Interface edits in an antibody Fv directed at acyl carrier protein

The target was acyl carrier protein from Pseudomonadota: MSESTLETIREIMIDVFDLDDDFELTADTSADDIDEWDSLSHIRLVVAVERQFGIKFKNSEIEGLKNVGELVSVIDGKLG

The starting Fv, with its heavy chain (HC) and light chain (LC) each numbered sequentially, was: VH: EVQLQQSGTVLARPGTSVKMSCKASGYTFTKYLIHWVKQRPGQGLEWIGSINPRNGETNYKQKFKGKAKLTAVTSASTAYMEVNSLTNEDSAVYYCTRIGVPGGFDYWGQGTLVTVSA VL: DIQMTQTTSSLSASLGDRVTIGCRASQDVIDILNWYQQKPDGAVRLLIYYASRLASGVPSRFSGSGSGTHFSLTISNLEQEDIGTYFCHQTFSDSFTFGSGTKLEIK

Predicted starting complex, target first:
Amino acid sequence: MSESTLETIREIMIDVFDLDDDFELTADTSADDIDEWDSLSHIRLVVAVERQFGIKFKNSEIEGLKNVGELVSVIDGKLG
Amino acid sequence: EVQLQQSGTVLARPGTSVKMSCKASGYTFTKYLIHWVKQRPGQGLEWIGSINPRNGETNYKQKFKGKAKLTAVTSASTAYMEVNSLTNEDSAVYYCTRIGVPGGFDYWGQGTLVTVSA
Amino acid sequence: DIQMTQTTSSLSASLGDRVTIGCRASQDVIDILNWYQQKPDGAVRLLIYYASRLASGVPSRFSGSGSGTHFSLTISNLEQEDIGTYFCHQTFSDSFTFGSGTKLEIK
Repeated sequence: MSESTLETIREIMIDVFDLDDDFELTADTSADDIDEWDSLSHIRLVVAVERQFGIKFKNSEIEGLKNVGELVSVIDGKLG
Repeated sequence: EVQLQQSGTVLARPGTSVKMSCKASGYTFTKYLIHWVKQRPGQGLEWIGSINPRNGETNYKQKFKGKAKLTAVTSASTAYMEVNSLTNEDSAVYYCTRIGVPGGFDYWGQGTLVTVSA
Repeated sequence: DIQMTQTTSSLSASLGDRVTIGCRASQDVIDILNWYQQKPDGAVRLLIYYASRLASGVPSRFSGSGSGTHFSLTISNLEQEDIGTYFCHQTFSDSFTFGSGTKLEIK
């Protein structure tokens, strides 16, 4: 798991969910940890990540993700 | 401070190519995609494409596939765009920009003017 | 491709005025909508992202509103430095479409 990818995801999620700059976001953070993470903001997050990294997700790649760490792993796999 | 510095004005003949540069400073070059935008005289802004400096992957607007070629040299923190087979329709200012906020181009180069004339 | 329409191509206003610039998307872009200012010398800067989020260093007299397909940029207390052309921009789809621009002039 890339630490630089995790840091970038942290920055995106703070903006997308309008979280405090000091929000504690780790690889274990899940949607249950973030009240602002709903079906609409999930779409915002997915699009923001796709635009930030220049990638596209398949539904199978993002369905059932348990936490941020799994998201980072999918992203790193697509970036090579 | 973040800066994107673009190469200078180009006067070119039809049928030739031009390669322009975008040198990044003040941030980690490989962290953000570089996008390119075209503006013809008196016209609006038109997206050309993007490059991920981390892995060299590119995405192009369909009309610019085969017309524009995006590259990046990470050791020089510089992105490049080459426009081939120049015609009068390629006369424009070309901007490089960074996608540094979610969904937004937060820093822009000053633009490179390309004038194509016989 | 998603089309972005700015019906007003130019506006004239006086210093101190409140001006509003509109933008419509041909399909729902949620709030993934940006506003840029292009100065007369060609310099471009980001004003607003996520339809209403003020970009760093942008004066608070700029504000954005809207969601879905209808968006607006408002400049309160117009200043001389606000002369330029304003573009909306969507990045919801990978066509990255800009509006045609609205030129703001001081009368």

All structures and binding outcomes described here were predicted by computation, and none came from an experiment.

In the first round, HC R54N/LC F92M was predicted to be a setback relative to the starting design, which remained the template, the best design so far. In CDR-H2, HC R54 had hydrogen-bonded to target T5, formed a salt bridge with D76 and rested against L79, whereas asparagine made no lasting contact. LC M92 preserved the CDR-L3 contacts with target V47 and R51, so the missing arginine seemed the likelier cause, although the edits were not separated.

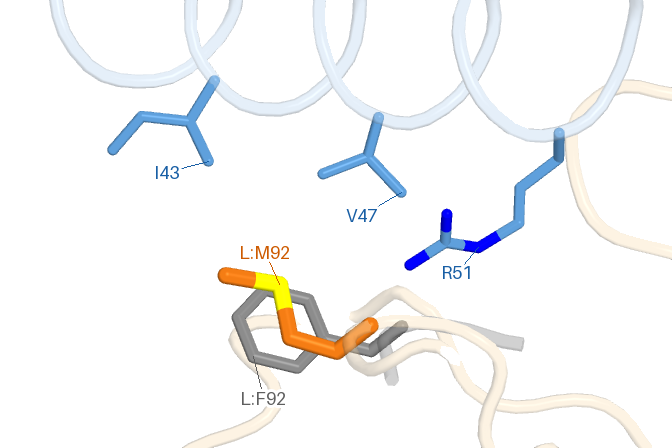
LC F92M is shown with target I43, V47 and R51, with the old side chain in gray, the new one in orange and target residues in blue. The close-ups each come from a single predicted structure, whose polar contacts are dashed; some don't hold up in repeat predictions, and the text doesn't count them.

Applied to the template, LC T91R strongly disfavored predicted binding. This CDR-L3 threonine had hydrogen-bonded through its backbone to target R51, and the variant could not be placed reliably on the target. A long, positive side chain beside a target arginine may have caused both crowding and repulsion.

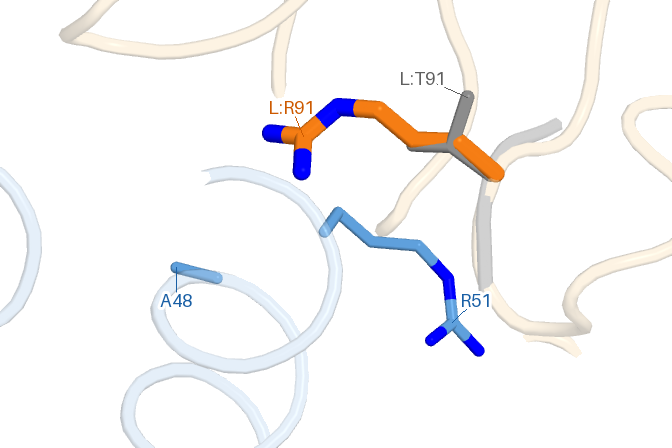
LC T91R is shown with target A48 and R51.

In silico, HC R54V/LC R53W was expected to lower affinity sharply. LC R53, in CDR-L2, had held target D15 by a salt bridge and a hydrogen bond to its backbone, while HC R54 had paired with target D76. Neither hydrophobic replacement could complement an acidic residue, a plausible reason why no dependable binding mode emerged.

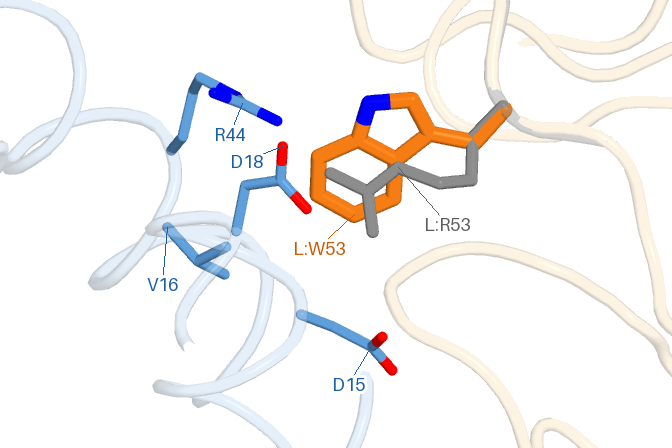
LC R53W, laid onto the earlier design's pose, is shown with target D15, V16, D18 and R44.

HC I99M was likely a wash for predicted binding and was not retained. Methionine lay against target R51, as the CDR-H3 isoleucine had, suggesting that either hydrophobic side chain could fill the space. The salt bridge from HC R54 to target D76 disappeared without an evident net cost.

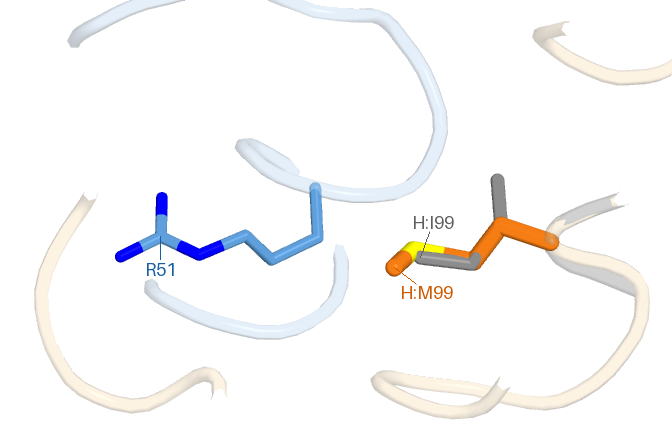
HC I99M is shown with target R51.

On the same template, HC L33Y heavily disfavored modelled binding. The CDR-H1 leucine had sat against target F53 and G54, but with tyrosine the arrangement of the complex became uncertain. Because glycine has no side chain, the leucine probably lay close to the target backbone, with little room for an aromatic ring.

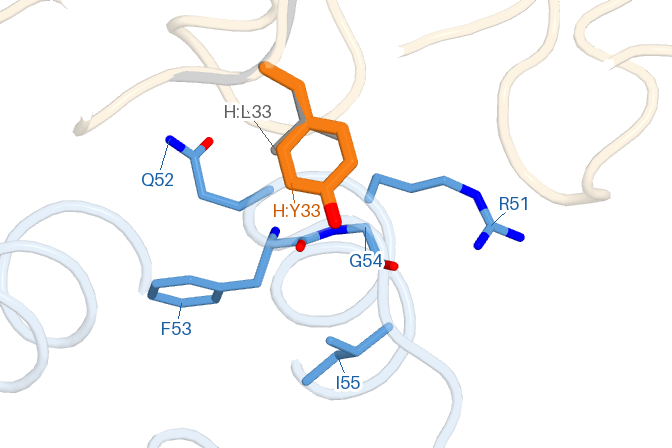
HC L33Y, superimposed on the earlier design's pose, is shown with target R51, Q52, F53, G54 and I55.

In the sixth round, HC L33I/LC Y49F was computed to lower affinity. HC I33 only grazed target residues R51 to G54, perhaps because branching nearer the backbone spoiled the fit that leucine had achieved. In the framework, LC F49 lacked the hydroxyl with which tyrosine had bonded to target D15 and kept no stable contact. Either change could have contributed.

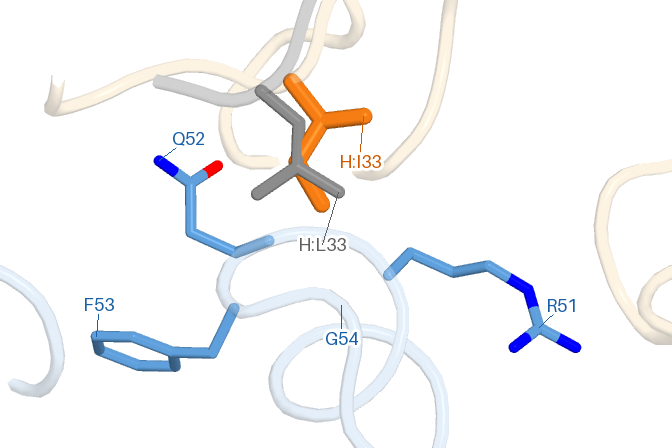
HC L33I is shown with target R51, Q52, F53 and G54.

HC P102I/LC Y50L was predicted to be a major setback. In CDR-H3, proline had packed against target I12 and D15, whereas isoleucine reached only D15. In CDR-L2, leucine gave up the tyrosine's packing on target V16 and merely brushed D15 and R44. LC Y49 also lost its hydrogen bond to target D15, so the pair appeared to loosen the fit across this whole patch.

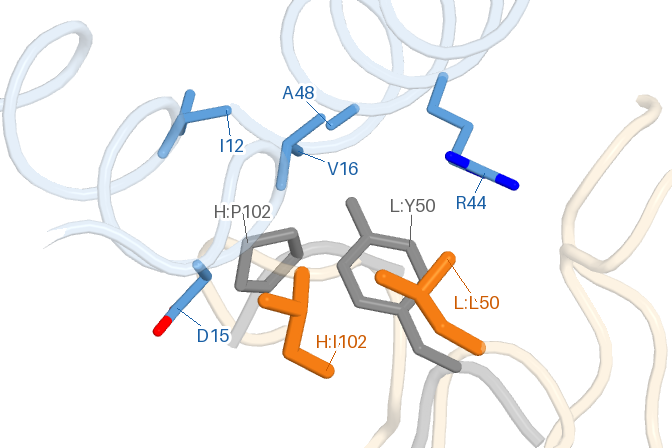
HC P102I/LC Y50L is shown with target I12, D15, V16, R44 and A48.

Introduced alone, HC N52T disfavored predicted binding. The CDR-H2 asparagine had hydrogen-bonded to the backbone of target F53, which the shorter threonine scarcely reached. Nearby, HC R54 lost its polar contacts with target T5 and D76, and HC N55 its bond to the backbone of target L79. The asparagine may therefore have helped position the surrounding loop.

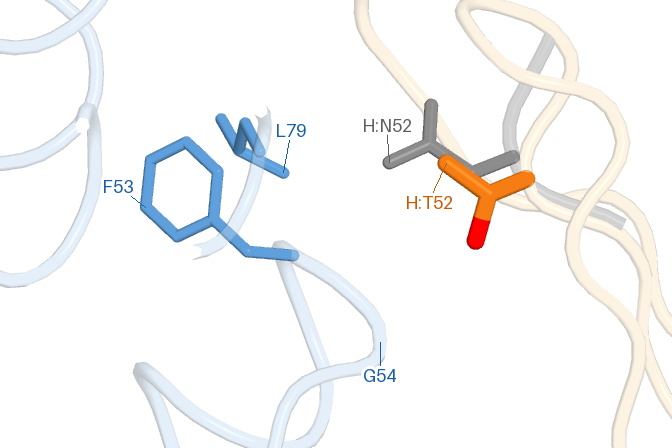
HC N52T is shown with target F53, G54 and L79.

In silico, LC Y49K left affinity about the same, and the starting design remained the template. The tyrosine's hydrogen bond to target D15 was lost, and lysine formed no persistent contact despite its complementary charge. HC V101 meanwhile gained packing on target I12. Either the hydrogen bond mattered little or the new packing offset its loss.

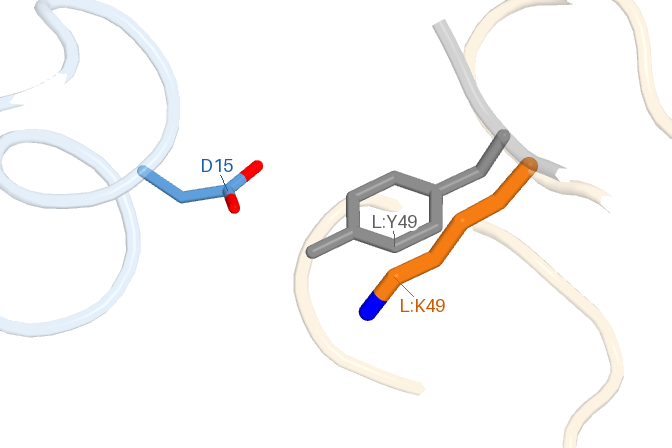
LC Y49K is shown with target D15.

In the tenth round, HC G103S/LC F96L was predicted to be an improvement and became the template. The CDR-H3 serine lightly touched target A48 and R51, where glycine had made no regular contact, while the CDR-L3 leucine surrendered most of the phenylalanine's packing on R51. LC S93 gained a backbone hydrogen bond to that same arginine. Removing the ring may have let target R51 settle among the loop's backbone carbonyls, but neither edit could be credited alone.

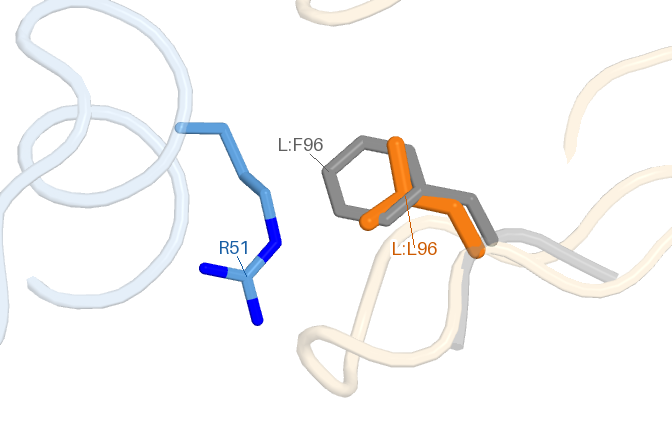
LC F96L is shown with target R51.

Applied to the new template, HC P102V was neutral for computed binding and was not kept. Valine packed against target D15, which proline only skimmed in this template, but HC N55 lost its hydrogen bond to the backbone of target L79. The gain and the loss may have cancelled.

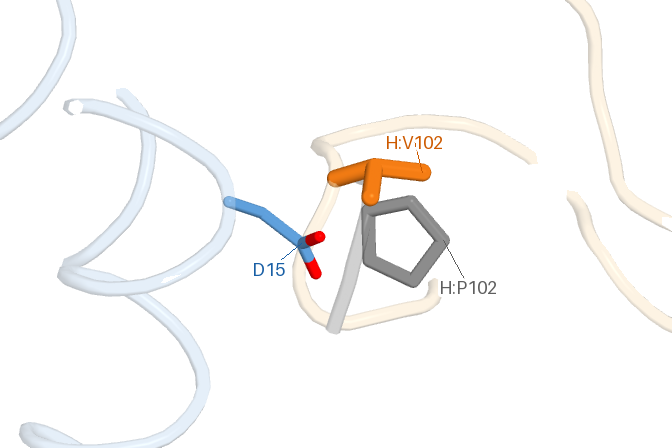
HC P102V is shown with target D15.

LC R53K was expected to raise affinity and was carried forward. Lysine kept the arginine's salt bridge to target D15 and the hydrogen bond to its backbone, and added a salt bridge to target D18. LC Y49 also gained packing on target D15. The like charge of target R44 remained close, so the benefit probably came from better placement of a positive group between the aspartates.

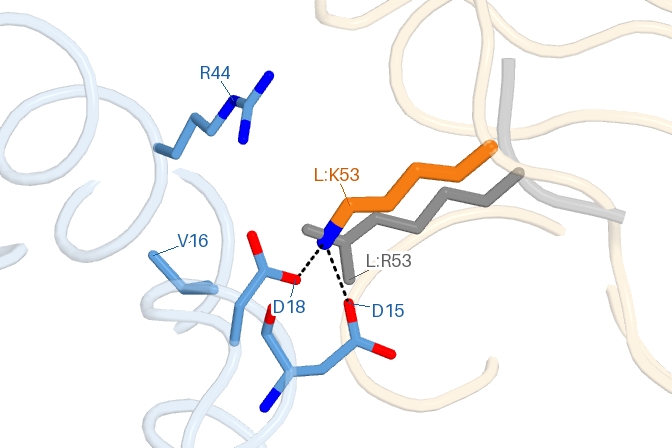
LC R53K is shown with target D15, V16, D18 and R44.

HC I99V/LC D94S was likely a setback for modelled binding. Valine, a carbon smaller than isoleucine, reduced the packing on target R51 to a glancing contact. In CDR-L3, serine removed a negative charge that had been in marginal contact with target R51 and K56. Since methionine had been tolerated, HC position 99 may have needed a minimum reach, although the lost charge could also have mattered.

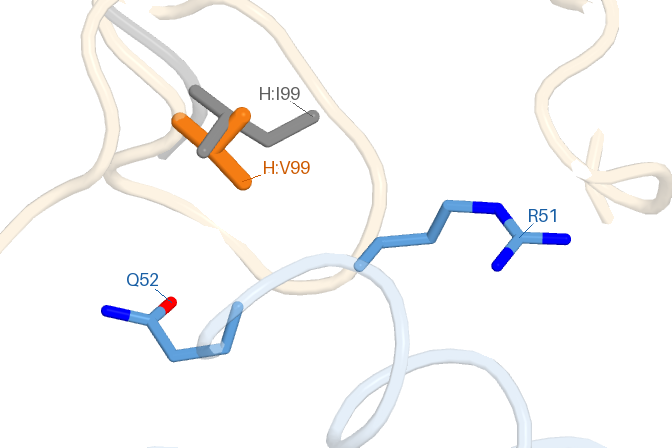
HC I99V is shown with target R51 and Q52.

In the fourteenth round, HC L33R/LC D94I strongly disfavored predicted binding. HC R33 kept the leucine's packing on target G54 but not on F53, and LC I94 hardly met target R51 and no longer touched K56. Although HC Y32 gained packing on target Q52, target D15 lost its contacts with LC Y49 and its salt bridge to LC K53. Such distant changes suggested a shift of the whole interface.

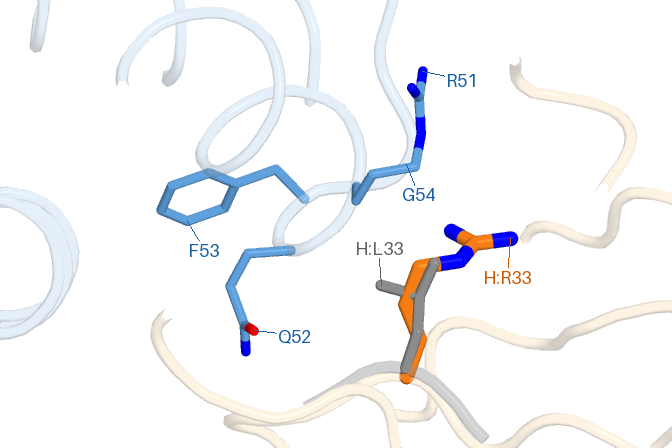
HC L33R is shown with target R51, Q52, F53 and G54.

In silico, LC I32M/Y49W lowered affinity greatly. The CDR-L1 methionine kept the isoleucine's packing on target V47 and extended it to R44. Tryptophan still lay against target D15 but made no hydrogen bond, and LC K53 lost its salt bridge to that aspartate. The added bulk of one or both residues may have disturbed the charge pairing.

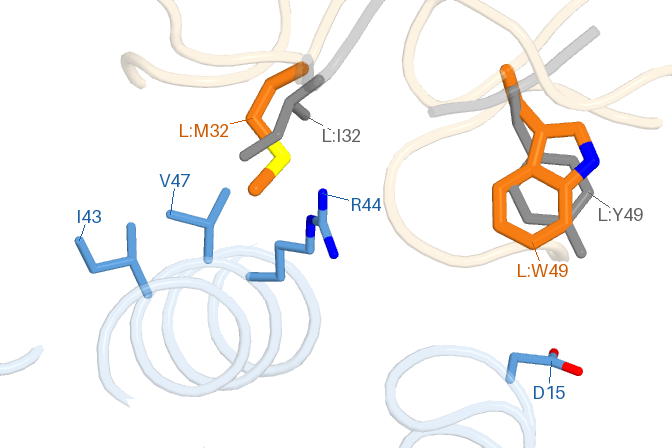
LC I32M/Y49W is shown with target D15, I43, R44 and V47.

LC Y49D was predicted to be an improvement and entered the template. Aspartate gave up the tyrosine's hydrogen bond and packing with target D15 and made no sustained contact itself. LC Y50 exchanged its packing on target V16 for a hydrogen bond to the backbone of target R44, and HC N59 gained one to the backbone of target G54. The local contacts did not explain the gain, which may have reflected a reseating of the Fv.

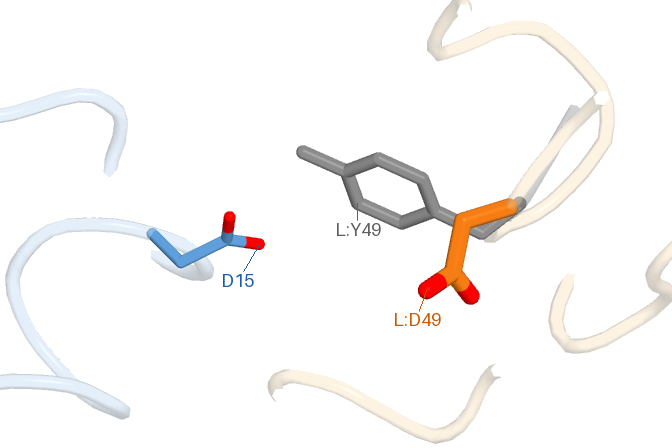
LC Y49D is shown with target D15.

Applied to this template, HC N52I/P102V heavily disfavored computed binding. Isoleucine packed on target G54 and L79, where asparagine had by now only skirted F53 and L79, while valine lost most of the proline's contact with target D15. CDR-H1 gained contacts with target Q52 and G54, but the recently acquired hydrogen bonds of HC N59 and LC Y50 vanished. The earlier neutrality of HC P102V pointed toward HC N52I, though that result came from a different template.

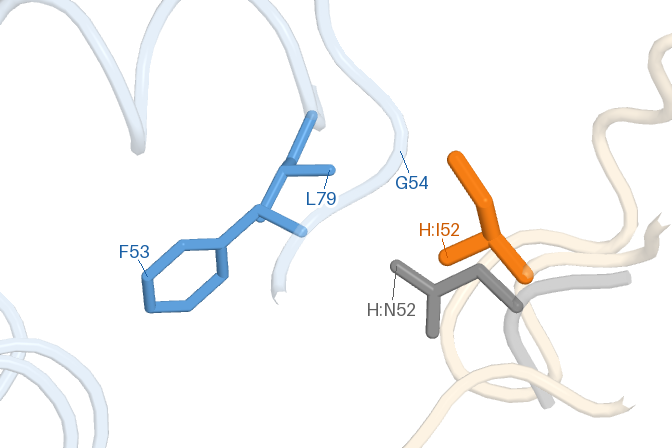
HC N52I is shown with target F53, G54 and L79.

HC P102V/LC T91S was expected to lower affinity substantially. Serine kept the backbone hydrogen bond to target R51 but lost the threonine's packing there, presumably for want of its methyl group. Valine again made less contact with target D15 than proline had. Despite new CDR-H1 contacts, HC R54 lost its bond to target T5, HC N59 its bond to target G54, and HC V101 its packing on target D15. The share of each edit remained unresolved.

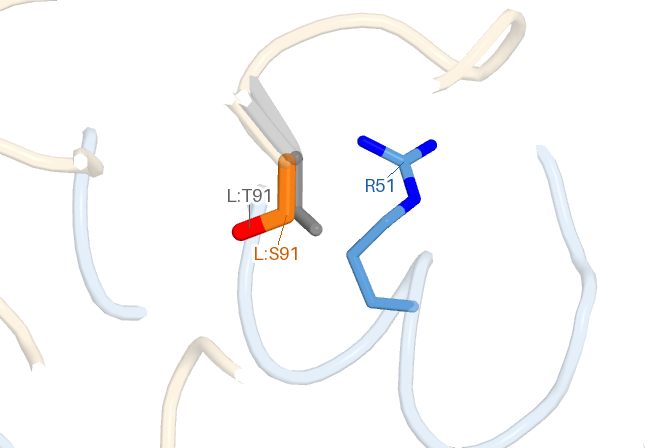
LC T91S is shown with target R51.

The best design overall carried HC G103S and LC Y49D/R53K/F96L. Its interface was modelled with confidence, and it was predicted to bind far better than the starting Fv. Its sequence was: VH: EVQLQQSGTVLARPGTSVKMSCKASGYTFTKYLIHWVKQRPGQGLEWIGSINPRNGETNYKQKFKGKAKLTAVTSASTAYMEVNSLTNEDSAVYYCTRIGVPSGFDYWGQGTLVTVSA VL: DIQMTQTTSSLSASLGDRVTIGCRASQDVIDILNWYQQKPDGAVRLLIDYASKLASGVPSRFSGSGSGTHFSLTISNLEQEDIGTYFCHQTFSDSLTFGSGTKLEIK

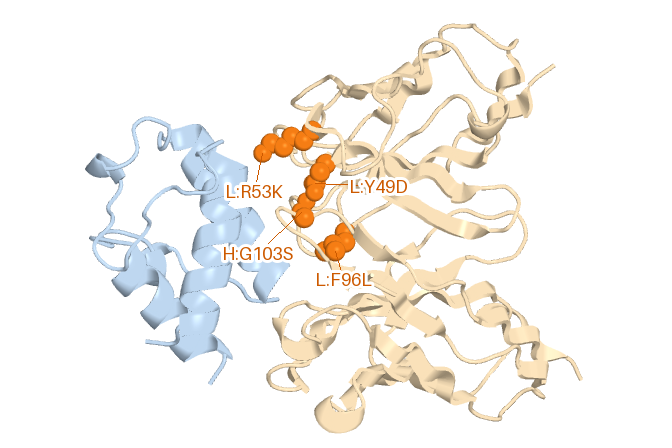
The whole final complex is shown with the target in pale blue, the binder in pale orange and the side chains that differ from the start as orange spheres.

Taken together, the predictions favored a binder that met the target's acidic residues with positive side chains: HC K31 at E11, HC R54 at D76, and LC K53, in preference to arginine, at D15 and D18. Conversely, LC D31 and LC D94 paired with target R44 and K56. Target R51 was held by backbone hydrogen bonds from CDR-L3 and by packing from LC T91 and HC I99, with HC S103 and LC L96 favored as a pair beside it. Hydrophobic LC I30, I32 and F92 covered the target's helical patch of L40, I43 and V47, while HC V101 and P102 lay against target D15. Leucine suited HC position 33, next to target F53, and asparagine suited HC position 52. The polar residues HC N55, HC N59 and LC Y50 bonded to the target backbone, and LC position 49 fared best as a small aspartate with no direct contact.

The predictions argued against tyrosine at HC 33, threonine at HC 52 and arginine at LC 91. On the weaker evidence of paired edits, they also discouraged removing the positive charges, trimming HC I99 or LC T91, and adding bulk at LC 32 and 49. Extra packing was generally not favored when it came at the expense of established salt bridges and hydrogen bonds.